# Reshaping a nanobody against SdhE

A valine near the end of the last helix of SdhE, a bacterial FAD assembly factor, sat at the centre of this site, presenting a small hydrophobic surface just ahead of a partly charged tail.

The target: MTNNIEIRRRRLKYRTSHTGTKETDILLGSFVEVFIESLDESEIQDFEDLLSIGNDPLVFNWIVSRESAPKEFDTPLLKKIQNHVVERDIL

The starting nanobody: QVQLQESGGGLVQAGGSLRLSCAASGSSIDDYVMGWYRQAPGKQRELVAVILNVIIRYADSVKGRFTISRDNAKNTVYLQMDSLRPEDTAVYYCNARDLRDLSLRYWGQGTQVTVSS

This is the structural model for those sequences.
């Protein structure tokens, strides 16, 4: 039970670096590298739900704000990802 | 790939305003995280503002005084700088980060902004 969150974090790390399109893997992989250990259970759930869509080009377009995400996917987690993309390489 | 040309710099008194423009050619700004950076003499280049579609972020030192915007039809990004201070004196650079490979960055040549007291 105590390792359920760690199992889910490990699965998210794998999935964001081994599935989908190259562009989506790069963006989500960089986010996971920085934030995965600090995400709470609600954010992990939102992340899992986002990836369960199985449409990486659509998710990419939401992340870069080319299209608006539907309300059920416009979560604080998605906003963290969008913010990370914008601010990743300040220097 | 993308080429960036800044304009709009100059000399202005403290409390004044300037509007910088960054015209992009060769690629659409929709494919990039667009931003403004500045470098004062003897200091490291620092982030001022970034824009990606509707997402906008500012350095704390310029929040409330500077506004980044873009015009997709003109393929141009702007920095409206209000309530200017002598500390804002710097060369301002436009930057584009490729969304398909965030390690790829493109810089303009820079435009000088000088704020006199």
């Amino acid at each position: 039970m105590t390792n359920n969150i760690e199992i889910r974090r490990r699965r998210l790390k794998y999935r964001t670096s081994h599935t989908g399109t190259k562009e989506t893997d790069i963006l989500l992989g960089s986010f996971v590298e920085v934030f995965i250990e600090s995400l709470d259970e609600s954010e992990i759930q939102d992340f899992e739900d986002l990836l369960s869509i199985g449409n990486d080009p659509l998710v990419f377009n939401w992340i870069v704000s080319r299209e608006s995400a539907p309300k059920e996917f416009d979560t604080p987690l998605l906003k963290k990802i969008q913010n990370h993309v914008v601010e990743r390489d300040i220097l | 790939q993308v080429q960036l040309q800044e304009s709009g710099g100059g000399l202005v008194q403290a409390g004044g305003s300037l509007r910088l423009s960054c015209a992009a050619s060769g690629s659409s700004i929709d494919d990039y995280v667009m931003g403004w950076y500045r470098q004062a003499p003897g200091k490291q280049r620092e982030l001022v503002a970034v824009i990606l579609n509707v997402i906008i972020r500012y350095a704390d030192s310029v929040k409330g005084r500077f506004t980044i915007s873009r015009d997709n039809a003109k393929n141009t990004v702007y920095l409206q700088m209000d309530s200017l201070r002598p500390e804002d004196t710097a060369v301002y650079y436009c930057n584009a980060r490729d969304l398909r490979d965030l390690s790829l960055r493109y810089w303009g040549q820079g435009t000088q902004v000088t704020v006199s007291s």

Numbering runs sequentially along each chain, not by an antibody scheme. Every structure and binding outcome here came from a prediction model rather than an experiment.

That valine, SdhE's Val86, initially touched the nanobody's Val50, Leu52 and Ile55, while CDR3 reached toward the tail and toward the target's Glu23 and Leu27. Each design was built on, and compared with, the best so far, called the template.

## 1. Positions 31, 52, 55 and 97

With asparagine in place of Asp31, threonine for Leu52, leucine for Ile55 and isoleucine for Arg97, the nanobody was expected to be a far weaker binder. No reliable pose emerged. Salt bridges to the target's Arg66 and Asp89 were given up and two side chains on its Val86 altered, so blame could not be assigned.

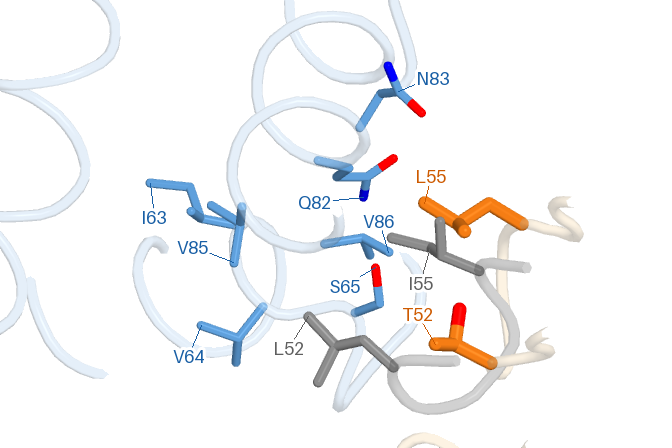
Leucine for Ile55 and threonine for Leu52 near SdhE's Val64 and Val86, with old side chains gray, new ones orange and target residues blue. Each close-up shows one of several predicted models, with close polar atoms joined by dashes; some don't hold up in repeat predictions, and the text doesn't count them.

## 2. Positions 30, 31, 52 and 53

Serine in place of Asp30, histidine for Asp31, aspartate for Leu52 and glutamine for Asn53 made binding much less likely, by the model, which found no convincing pose. Putting a charge where Leu52 had covered the target's Val64 and Val86 was plausibly costly, as was removing the acid paired with its Arg66.

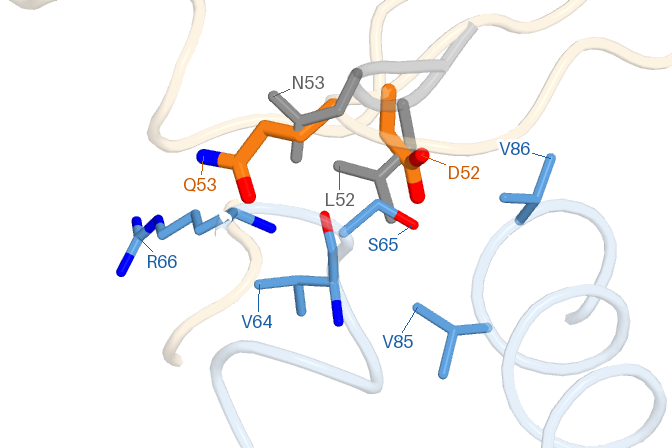
Glutamine for Asn53 and aspartate for Leu52, laid onto the template's pose beside SdhE's Val64, Ser65 and Val86.

## 3. Positions 33, 50, 53 and 97

Alanine in place of Val33, leucine for both Val50 and Asn53, and glutamine for Arg97 gave a much weaker predicted binder. The pose became uncertain. Arg97 had hydrogen-bonded to the backbone of SdhE's Val85 and Val86 and paired with Asp89; shorter, neutral glutamine could hardly do all that, though any of the substitutions might have contributed.

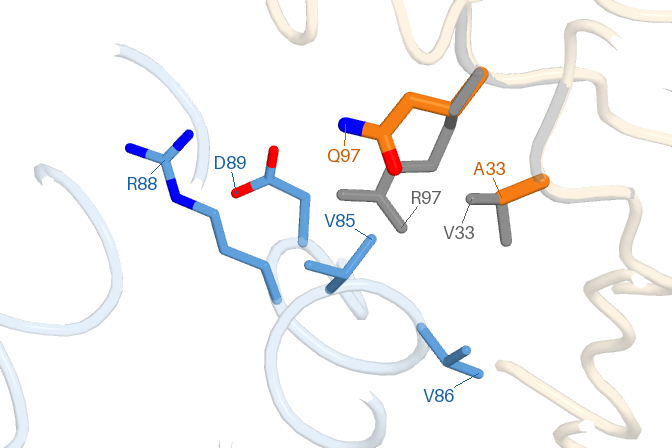
Glutamine for Arg97 and alanine for Val33, laid onto the template's pose near SdhE's Val85, Val86 and Asp89.

## 4. Positions 52, 53, 54 and 102

This design had valine in place of Leu52, aspartate for Asn53, asparagine for Val54 and isoleucine for Leu102, and was far less likely to bind, by the model. It had no dependable pose. Valine has less reach than leucine, and aspartate cannot donate Asn53's hydrogen bond to the target's Val64 backbone; either may have mattered.

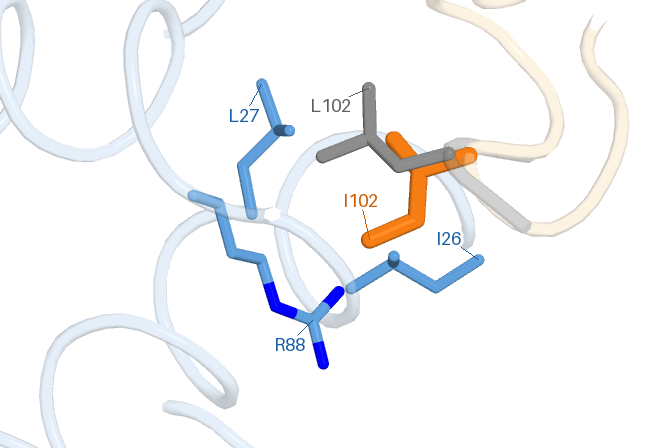
Isoleucine for Leu102, laid onto the template's pose near SdhE's Ile26, Leu27 and Arg88.

## 5. Position 53

Leucine in place of Asn53, on its own, was expected to make a far weaker binder. The model could not place it with confidence. The CDR2 asparagine had bonded to SdhE's Val64 backbone and rested against Ser65; leucine presumably forfeited that bond without adding enough packing to compensate.

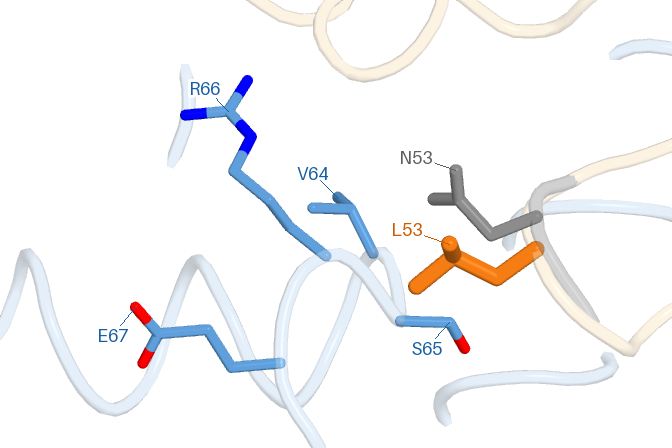
Leucine for Asn53 beside SdhE's Val64, Ser65 and Arg66.

## 6. Position 100

With leucine in place of Arg100, the nanobody was expected to be a stronger binder, and this became the template. The CDR3 arginine had lain against the target's Glu23 without a salt bridge. Leucine kept that contact and added Ile26 and Leu27, suggesting that this helix face suited a hydrophobic partner. Meanwhile the nanobody's Leu102 left Leu27, and its framework Tyr37 met the target's Leu91.

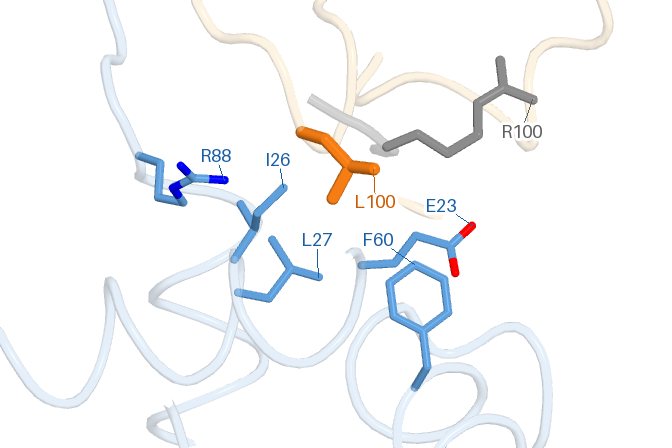
Leucine for Arg100 against SdhE's Glu23, Ile26 and Leu27.

## 7. Position 54

Alanine in place of Val54 made binding more likely, by the model, and was carried forward. The template's valine had a backbone hydrogen bond to SdhE's Ser65, which alanine merely grazed, so local contacts did not explain the gain. Farther away, the nanobody's Leu100 picked up the target's Phe60.

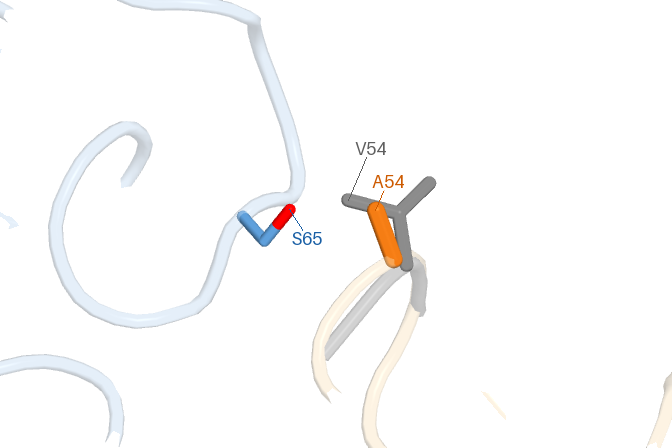
Alanine for Val54 next to SdhE's Ser65.

## 8. Position 28

Threonine in place of Ser28 left the nanobody about as likely to bind, by the model, so the template stayed. Neither residue made lasting contact with SdhE from this part of CDR1.

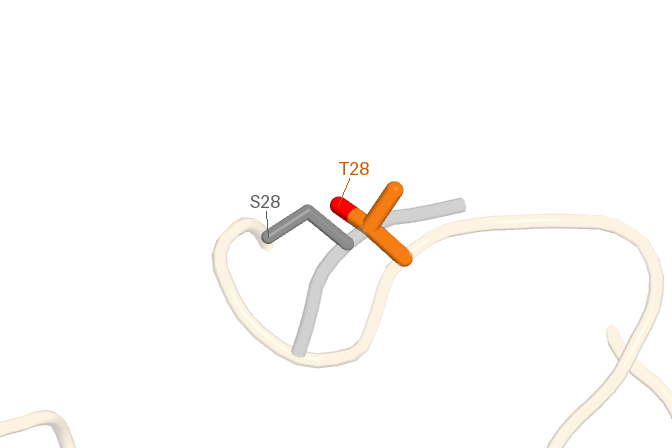
Threonine for Ser28, with no target residue near enough to draw.

## 9. Positions 33, 53, 55 and 102

Isoleucine in place of Val33, tryptophan for Asn53, asparagine for Ile55 and glutamine for Leu102 produced a stronger predicted binder, and all were kept.

Ile33 reached the target's Val85 as well as Val86. Trp53 gave up the hydrogen bond to SdhE's Val64 but spread across Val64, Ser65 and Arg66, its broad ring perhaps supplying the packing that leucine could not. Asn55 stayed on the target's Val86 and bonded to the Gln82 backbone. Leu102 had by then settled against SdhE's Arg88 and Asp89; glutamine kept those contacts and added hydrogen bonds to Arg88 and the Val85 backbone, a sensible fit for polar surroundings. No single substitution could be credited.

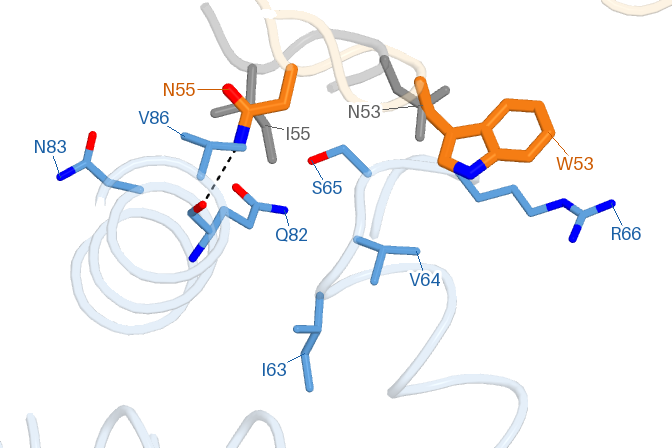
Asparagine for Ile55 and tryptophan for Asn53 along SdhE's Val64, Ser65, Arg66 and Gln82.

## 10. Positions 52, 53, 102 and 105

Phenylalanine in place of Leu52, asparagine for Trp53, leucine for Gln102 and lysine for Arg105 gave what was expected to be a much weaker binder. Phe52 still covered the target's Val64 and Val86, and Asn53 regained its hydrogen bond. However, Leu102 lacked glutamine's hydrogen bonds, and Lys105 traded arginine's grip on the backbone of SdhE's Asp89, Ile90 and Leu91 for a salt bridge with Asp89. That looser hold on the tail may have contributed.

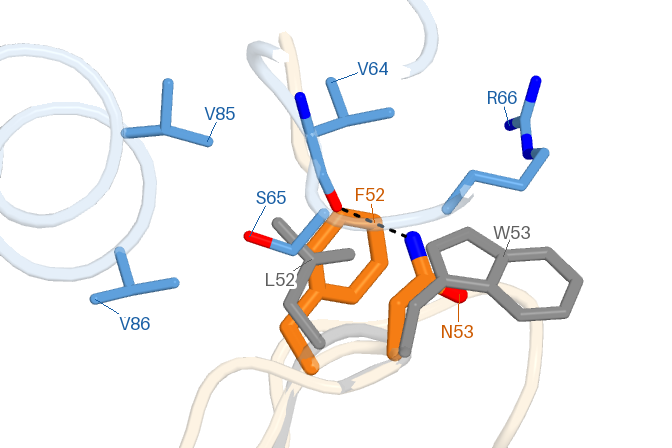
Asparagine for Trp53 and phenylalanine for Leu52 near SdhE's Val64, Arg66 and Val86.

## 11. Position 52

Tryptophan in place of Leu52 left the nanobody far less likely to bind, by the model. No trustworthy pose remained. Leucine had fitted against the target's Val64 and Val86, where the indole was probably too bulky.

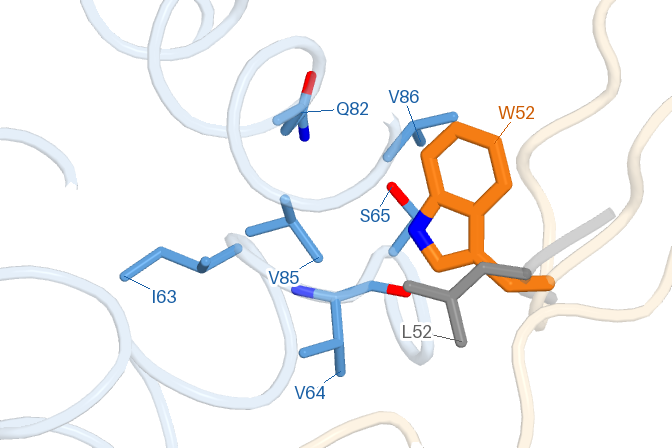
Tryptophan for Leu52 by SdhE's Val64, Val85 and Val86.

## 12. Positions 54, 55, 100 and 102

A much weaker binder was predicted with glycine in place of Ala54, arginine for both Asn55 and Leu100, and leucine for Gln102. The complex was poorly defined. Arginine at 100 undid an earlier gain on SdhE's Ile26 and Leu27, leucine removed the hydrogen bonding at 102, and glycine may have loosened CDR2; their shares could not be separated.

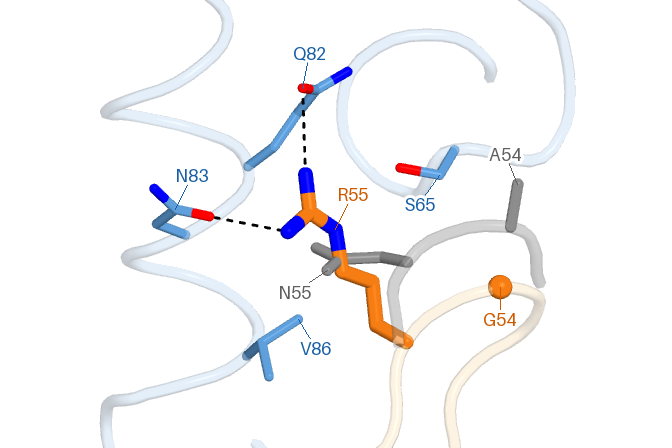
Arginine for Asn55 and glycine for Ala54 near SdhE's Ser65, Gln82 and Val86.

## 13. Position 105

With glutamate in place of Arg105, the design was expected to be a weaker binder. Arginine had donated hydrogen bonds to the backbone of the target's Asp89, Ile90 and Leu91. Glutamate made no stable contact, being unable to donate and probably repelled by Asp89. The nanobody's Tyr37 and Arg97 also lost contacts with the target.

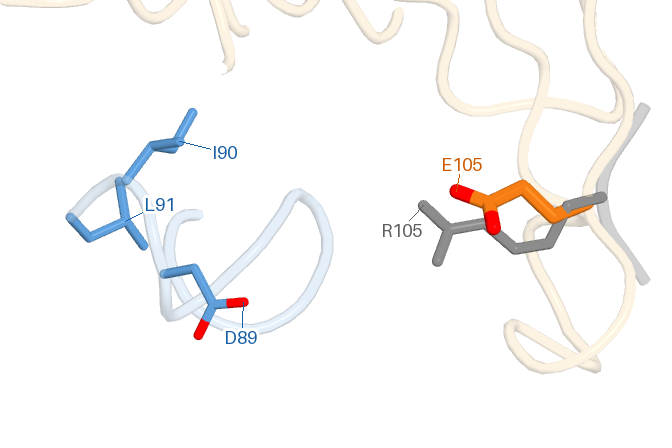
Glutamate for Arg105 facing SdhE's Asp89, Ile90 and Leu91.

## 14. Position 52

Proline in place of Leu52 made binding far less likely, by the model. No credible pose was found. Proline likely fell short of the target's Val64 and Val86, and may have distorted the CDR2 backbone.

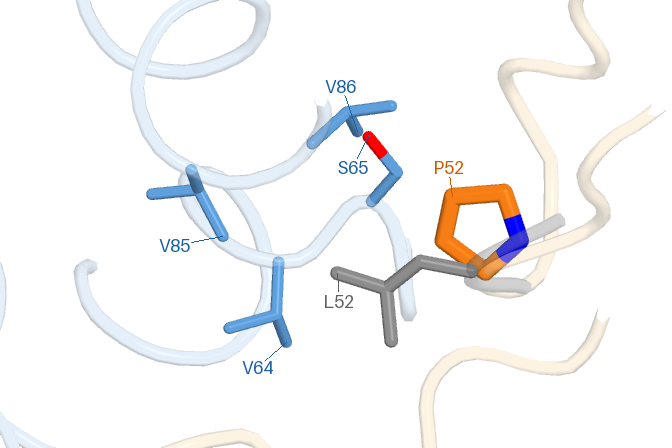
Proline for Leu52 near SdhE's Val64 and Val86.

## 15. Position 52

Tyrosine in place of Leu52 was expected to yield a much weaker binder. It touched SdhE's Val64 and hydrogen-bonded to Arg66 but left Val86, while the nanobody's Trp53 lost the target's Val64 and Ser65. The new bond apparently could not repay the disturbed packing.

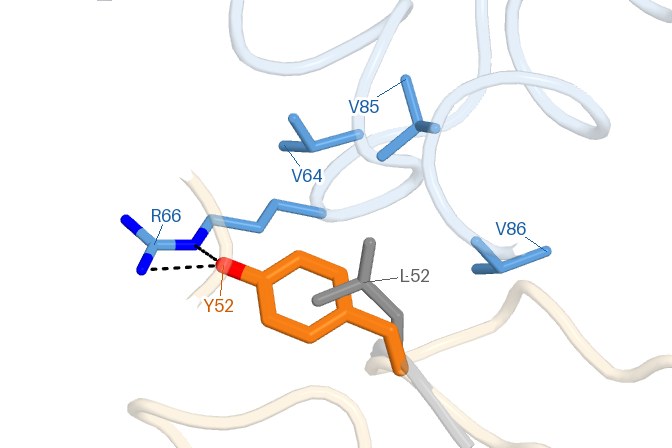
Tyrosine for Leu52 among SdhE's Val64, Arg66 and Val86.

## 16. Positions 52, 54, 55 and 105

Valine in place of both Leu52 and Arg105, asparagine for Ala54 and phenylalanine for Asn55 left the design much less likely to bind, by the model. The pose changed: Phe55 lay on the target's Asp49, Ile53 and Phe73, Asn54 bonded to the Ile53 backbone, and Val52 only brushed that surface. Val105 held nothing. Altering the contacts at both the centre and the tail may have released the original pose.

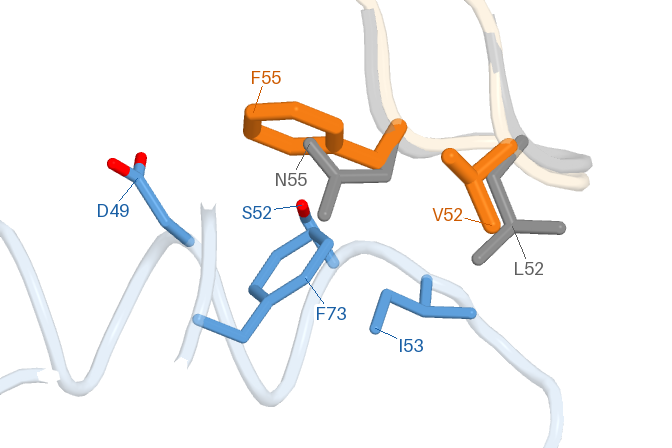
Phenylalanine for Asn55 and valine for Leu52, with the template laid onto the new pose near SdhE's Asp49, Ile53 and Phe73.

## What SdhE wants from a binder

Design 9 was the best overall, with a confidently modelled interface, and was expected to be a far stronger binder than the starting nanobody.

Its sequence: QVQLQESGGGLVQAGGSLRLSCAASGSSIDDYIMGWYRQAPGKQRELVAVILWANIRYADSVKGRFTISRDNAKNTVYLQMDSLRPEDTAVYYCNARDLLDQSLRYWGQGTQVTVSS

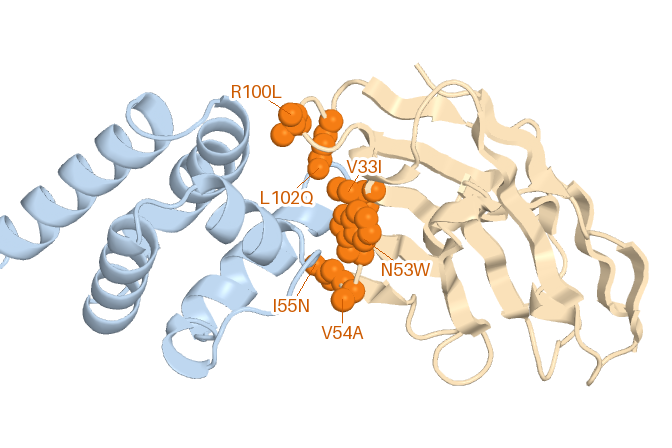
The final complex, with SdhE pale blue, the nanobody pale orange and side chains that differ from the start as orange spheres.

The predictions favored leucine at nanobody position 52, against the target's Val64 and Val86, and leucine at 100, against its Ile26 and Leu27. They favored small alanine over valine at 54. For the helix end and tail they favored hydrogen-bond donors that reach exposed backbone, notably Arg105, alongside Tyr37 and Arg97, although those two were never tested singly. Ile33, Trp53, Asn55 and Gln102 were supported as a group.

They argued against bulky aromatics or proline at 52, where every replacement tried belonged to a weaker predicted binder, and against leucine at 53, arginine at 100 and an acid at 105.